Q: The target is the HTH-type transcriptional regulator / antitoxin HigA, from the Bacteroidota/Chlorobiota group.

Target sequence: MEALRYTVIKSKAQYDSYCALLEEILFSDRSAEREDEVELLTLLIGHYDAQQRESISEDPVTLIKALMQGHGLSQNDLAAIVNRSKGYVSEILNRKKALPKDVIRILSAHFKISQEALNRPYGLTMG

Starting nanobody: QVQLVESGGGLVQPGRSLRLSCAASGYSSDILTMAWYRQAPGKQRELVASILSSGYTMYADSVKGRFTISRDNGKNTVYLQMNSLKPEDTAVYYCNVNYGGYWGQGTQVTVSS

Folding the sequences together gives this model.
Amino acid sequence: MEALRYTVIKSKAQYDSYCALLEEILFSDRSAEREDEVELLTLLIGHYDAQQRESISEDPVTLIKALMQGHGLSQNDLAAIVNRSKGYVSEILNRKKALPKDVIRILSAHFKISQEALNRPYGLTMG
Amino acid sequence: QVQLVESGGGLVQPGRSLRLSCAASGYSSDILTMAWYRQAPGKQRELVASILSSGYTMYADSVKGRFTISRDNGKNTVYLQMNSLKPEDTAVYYCNVNYGGYWGQGTQVTVSS
């Protein structure tokens, strides 16, 4: 039984080594067989990147704030994305309102993250 | 469909700077990587710089310290800041997505005294 050359990335150290390997392949001479290797490494690295985006936050509000920062989005931009008022978005971000299902679906589609990550329980501020 | 539109090329003297940009459109799937390649007359197309969605960057040795790749994920746009340009940087520059086989028309960069 042959061992797999590449596996799903499970650690930061593995991630770093796959990025270094991808860089080595990209700047060396390549054959058609190495094109498949570049494609596979790209998918594996991209998968890890997406998981790290979702794992940044223990709760949906922190995750949304991190996504806004990473995409350079203002509260006005977020309001436009979810088709709500600026005030509504501000209350979500200040934990005064919960995320409704339709907003979770829109954000999940827009940022390409799981609905589960946005549906995690979190506390609201009551004053 | 899929389109890659490069811009920002031109004729410049050695030691000067240019900033290239490329807008990607028509993609229905994730754009995982964005990159710049270049092709000089009579040479094969070569990778100049690449940037992952995480912000991890890669550079050809010939451009390290002079070129800076960046991306705006919200606009599916990649940039190449080219400083301290040399005659050997003369080429048509192409952007690329996911190291794929689709290529736009590119943008000409000419560095000549």

A: Every structure and every effect on binding discussed here comes from computation, not from experiment.

Q: What does Y99R do in the nanobody's CDR3?

A: Predicted binding is weaker. The binder's Tyr99 (numbered sequentially along the chain) rests against the target's Leu26 and Val38, whereas the arginine mutant has no reliable pose. A flexible, charged side chain probably suits these hydrophobic residues less well than a ring does.

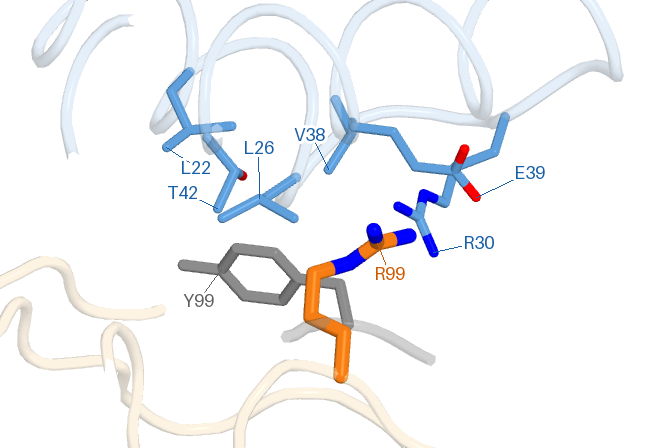
Y99R near target Leu22, Leu26, Val38 and Thr42, with the old side chain gray, the new one orange and target residues blue. Each close-up shows one of several predicted models, with close polar atoms joined by dashes; the text goes by what most predictions agree on, which may be fewer bonds.

Q: What about S53E, in CDR2?

A: It is predicted to be beneficial. The binder's Ser53 hydrogen-bonds to the target's Asp49, while Glu53 forms a salt bridge with the target's Arg53. The charges are complementary, though that alone does not show that the bridge causes the gain. This mutant becomes the baseline.

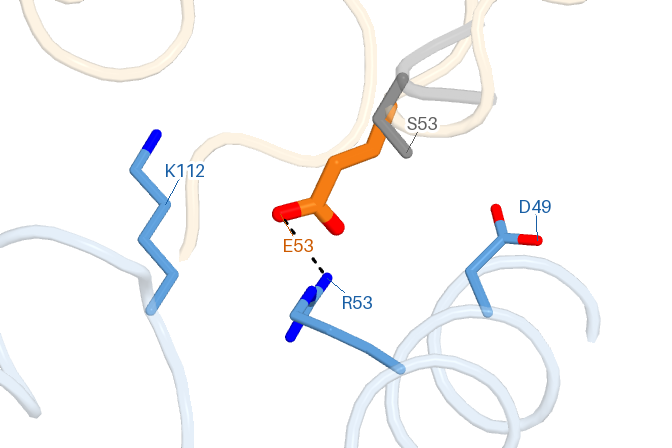
S53E beside target Asp49, Arg53 and Lys112.

Q: And Y56I, further along that loop?

A: Predicted binding weakens. The binder's Tyr56 lies against target Cys19 and hydrogen-bonds to target Glu23. Isoleucine gives up both and touches target Tyr15 instead, apparently a poor exchange.

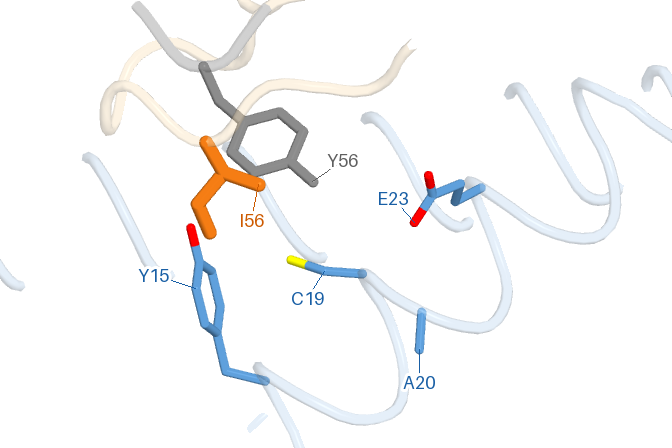
Y56I with target Tyr15, Cys19, Ala20 and Glu23.

Q: How does Y56F compare with the baseline?

A: It is predicted to be deleterious. Phenylalanine keeps the contact with target Cys19 but cannot hydrogen-bond to Glu23. Since it differs from tyrosine only by the hydroxyl, that polar link seems to matter.

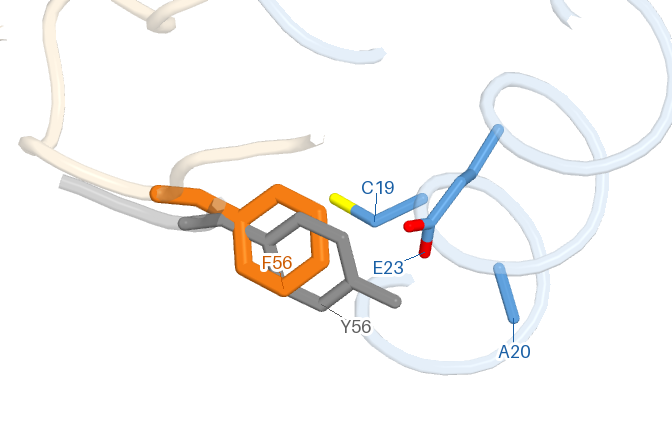
Y56F next to target Cys19, Ala20 and Glu23.

Q: What happens with S54Y, also in CDR2?

A: Predicted binding is weaker. The binder's Ser54 hydrogen-bonds to target Tyr15. Tyr54 instead lies against the target's Asp49, Ala50 and Arg53, with a backbone hydrogen bond to that arginine. The new contacts bring no net benefit, perhaps because a bulky ring sits awkwardly on this largely charged patch.

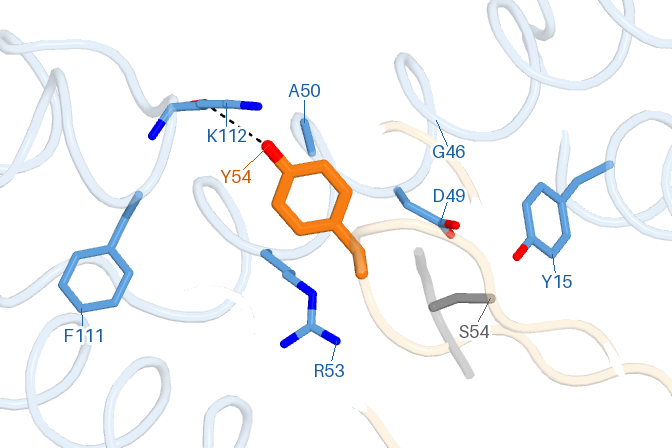
S54Y among target Tyr15, Asp49, Ala50 and Arg53.

Q: What is the effect of M58Y?

A: Predicted binding is much weaker. In the baseline, Met58 of the binder's CDR2 nestles against target Leu22, Glu23 and Leu26. The mutant cannot be placed with confidence, so the cause is uncertain, but a rigid ring may not fit where methionine can bend.

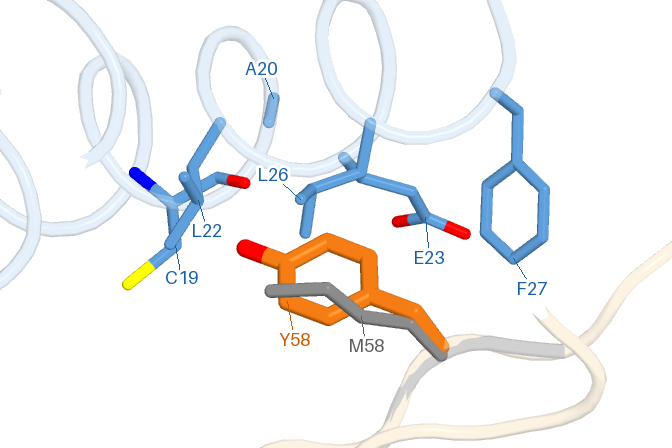
M58Y overlaid on the baseline's pose, near target Leu22, Glu23, Leu26 and Phe27.

Q: Back in CDR3, what does Y99F do?

A: This mutation is predicted to be deleterious. In the current baseline, the binder's Tyr99 touches target Leu22, Leu26 and Val38, and phenylalanine keeps only Leu26 and Val38. The hydroxyl has no modelled hydrogen bond, so it may help by extending or positioning the side chain.

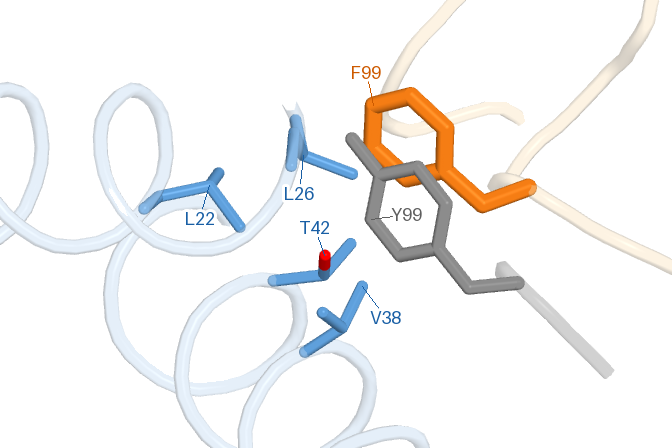
Y99F with target Leu22, Leu26, Val38 and Thr42.

Q: And Y99I?

A: Predicted binding is far weaker. No dependable pose emerges to replace the tyrosine's packing on target Leu22, Leu26 and Val38. Hydrophobicity alone seems insufficient, and a short, branched side chain may fail to cover what a flat ring does.

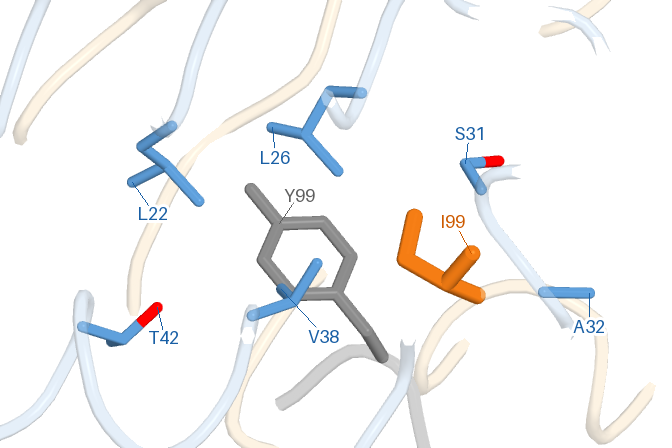
Y99I near target Leu22, Leu26, Val38 and Thr42.

Q: How does E53A fare?

A: It is predicted to be neutral. The binder's Glu53 pairs with the target's Arg53, while alanine only grazes that arginine and Asp49. The salt bridge therefore looks dispensable. The earlier gain may owe more to replacing serine, though the contacts do not say why. The baseline keeps Glu53.

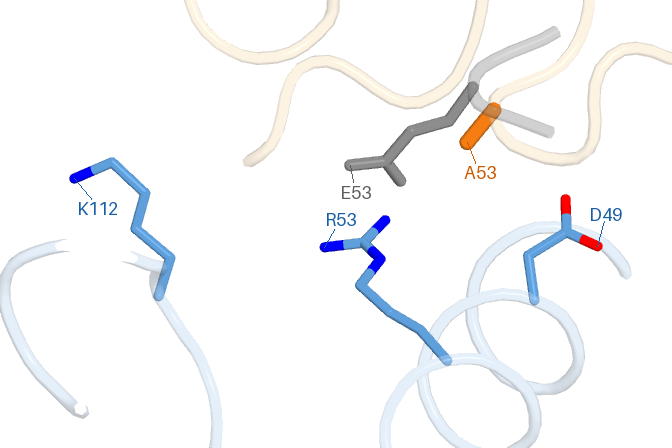
E53A beside target Asp49, Arg53 and Lys112.

Q: What about Y56G?

A: Predicted binding becomes much weaker. Glycine removes the side chain that meets target Cys19 and Glu23, and the mutant's placement is uncertain. Losing the ring as well as the hydroxyl plausibly costs more than losing the hydroxyl alone, and the loop may also loosen.

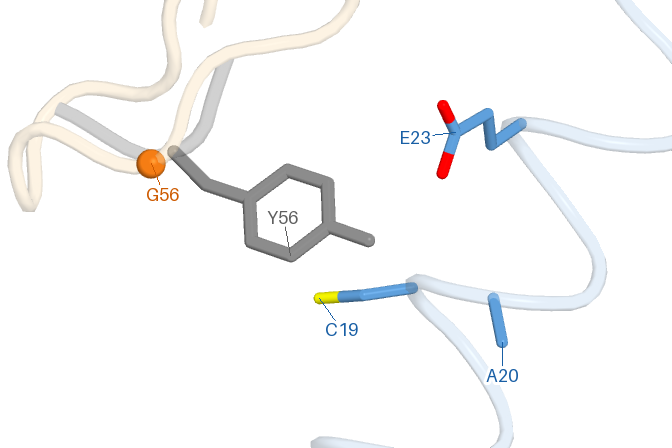
Y56G with target Cys19, Ala20 and Glu23.

Q: What does Y99K do?

A: It is predicted to be strongly deleterious. Tyrosine's contacts with target Leu22, Leu26 and Val38 give way to a model with no trustworthy pose. Like arginine, lysine brings charge and flexibility to a patch that seems to prefer an aromatic face.

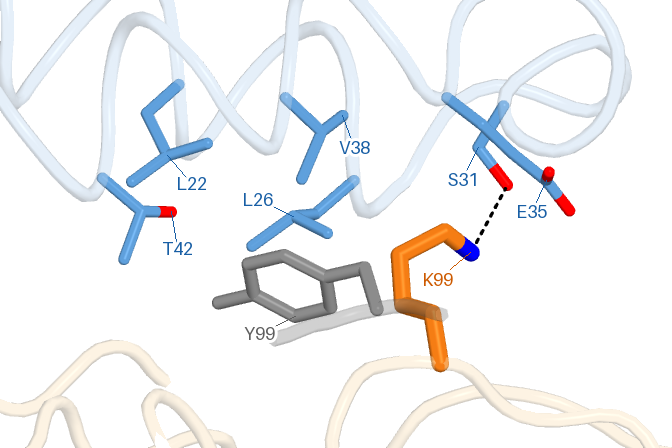
Y99K near target Leu22, Leu26, Glu35 and Val38.

Q: And S54G?

A: Predicted binding is stronger. The binder's Ser54 loses its hydrogen bond to target Tyr15, but the Gly54 backbone forms one with target Asp49, and the binder's Leu52 now reaches target Leu22. Glycine's small size and backbone freedom may let CDR2 settle closer. The baseline now carries S53E/S54G.

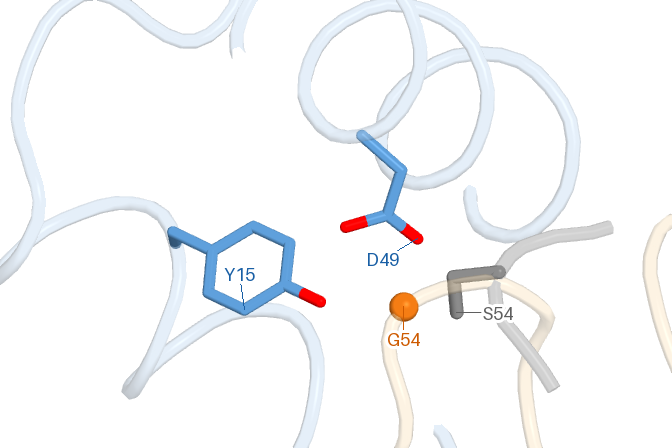
S54G between target Tyr15 and Asp49.

Q: What does Y56F do on this baseline?

A: Here predicted binding is much weaker. The ring again stays on target Cys19 without the hydrogen bond to Glu23, and the binder's Met58 also loses a contact it has with target Phe27 in this baseline. The hydroxyl appears important with either serine or glycine at binder position 54.

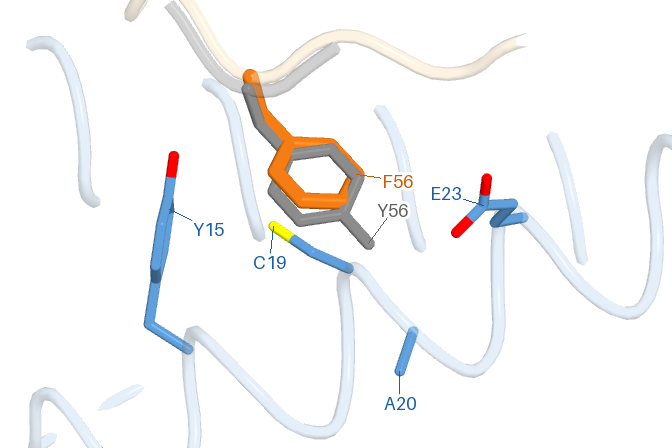
Y56F with target Tyr15, Cys19, Ala20 and Glu23.

Q: How about L32I, in CDR1?

A: Predicted binding is essentially unchanged. Like leucine, isoleucine packs against target Thr42 and Leu43. It adds a contact with target Gly46, while the binder's Leu52 loses touch with target Leu22, and the two changes may offset each other. Leu32 stays in the baseline.

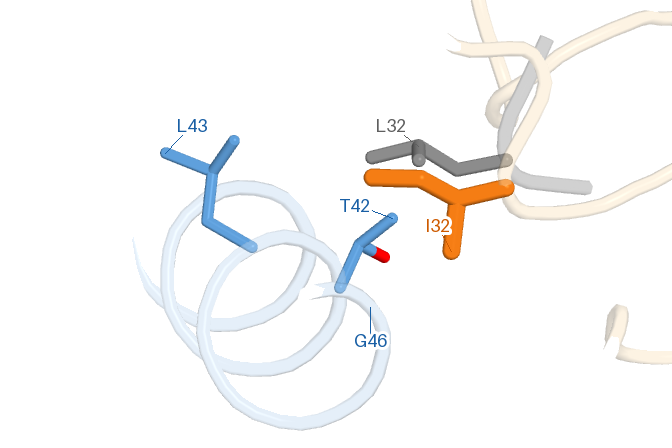
L32I beside target Thr42, Leu43 and Gly46.

Q: What is the effect of L52F, in CDR2?

A: It is predicted to be beneficial. The binder's Leu52 contacts target Leu22 and Ile45, and Phe52 keeps both while extending to Thr42. The binder's Tyr99 also gains contact with that threonine, although its Met58 loses target Phe27. The larger ring probably fills this mostly hydrophobic space between target helices more fully. L52F joins the baseline.

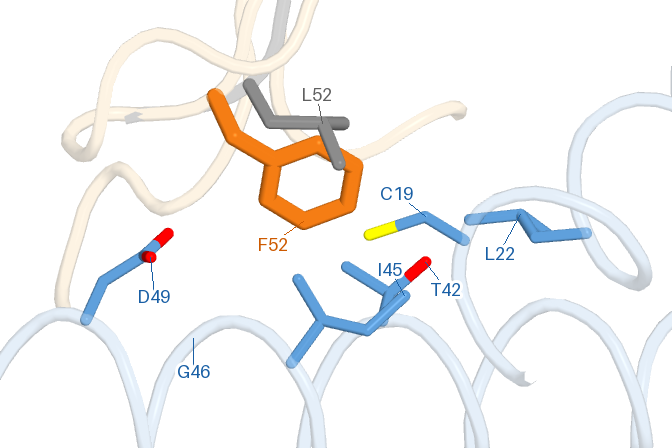
L52F among target Leu22, Thr42, Ile45 and Gly46.

Q: What happens with G54H?

A: Predicted binding is far weaker. Histidine leans on the target's Asp49 and Arg53, but the backbone hydrogen bond from Gly54 to that aspartate disappears. As with tyrosine here, a bulky side chain seems to hinder the loop's close approach.

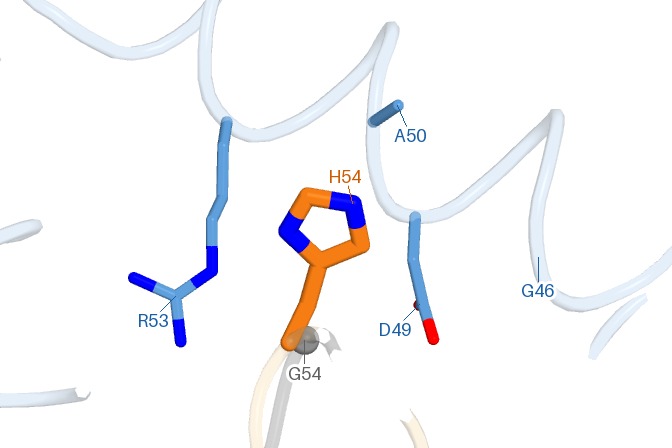
G54H near target Asp49, Ala50 and Arg53, with the baseline binder overlaid on the mutant's pose.

Q: And Y56L?

A: The mutation is predicted to be strongly deleterious. Leucine still touches target Cys19 but cannot hydrogen-bond to Glu23. Elsewhere, the binder's Leu32 loses target Gly46, its Gly54 loses the backbone bond to target Asp49, and its Met58 loses target Leu26. This suggests that Tyr56 helps hold the wider interface in position.

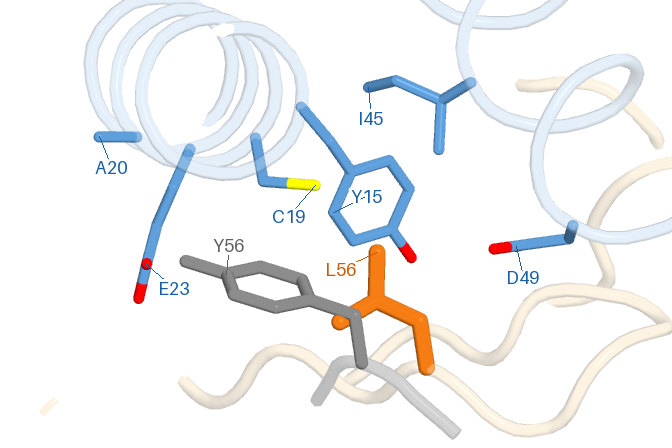
Y56L with target Tyr15, Cys19, Glu23 and Asp49.

Q: Which design is best overall?

A: The one carrying L52F/S53E/S54G, all in CDR2. Its predicted binding is much stronger than the starting nanobody's, and its interface is modelled with confidence.

Final sequence: QVQLVESGGGLVQPGRSLRLSCAASGYSSDILTMAWYRQAPGKQRELVASIFEGGYTMYADSVKGRFTISRDNGKNTVYLQMNSLKPEDTAVYYCNVNYGGYWGQGTQVTVSS

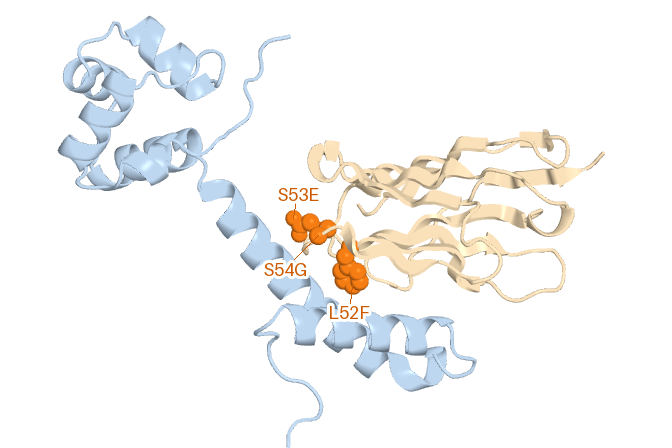
The final complex, with the target pale blue, the binder pale orange and the side chains that differ from the start as orange spheres.

Q: What does this target want from a binder?

A: The predictions favor close hydrophobic packing on its helices, supported by well-placed hydrogen bonds. On the binder, they favor tyrosine at 56, lying on target Cys19 and bonding to Glu23, and tyrosine at 99, covering target Leu26, Val38 and Thr42. Every replacement tried at either position, even phenylalanine, weakens predicted binding.

Binder position 52 does better with phenylalanine than leucine against target Leu22, Thr42 and Ile45. Position 54 does best with glycine, whose backbone meets target Asp49, and 58 prefers flexible methionine to tyrosine along target Leu22, Glu23 and Leu26.

There is more freedom at binder position 53, where glutamate and alanine perform alike, and at 32, where leucine or isoleucine serves against target Thr42 and Leu43. The binder's framework residues Leu47 and Ala60 both contact target Phe27, but their preferences are untested.

The predictions argue against bulky rings at binder positions 54 and 58, positively charged or short branched side chains at 99, and giving up the hydroxyl at 56.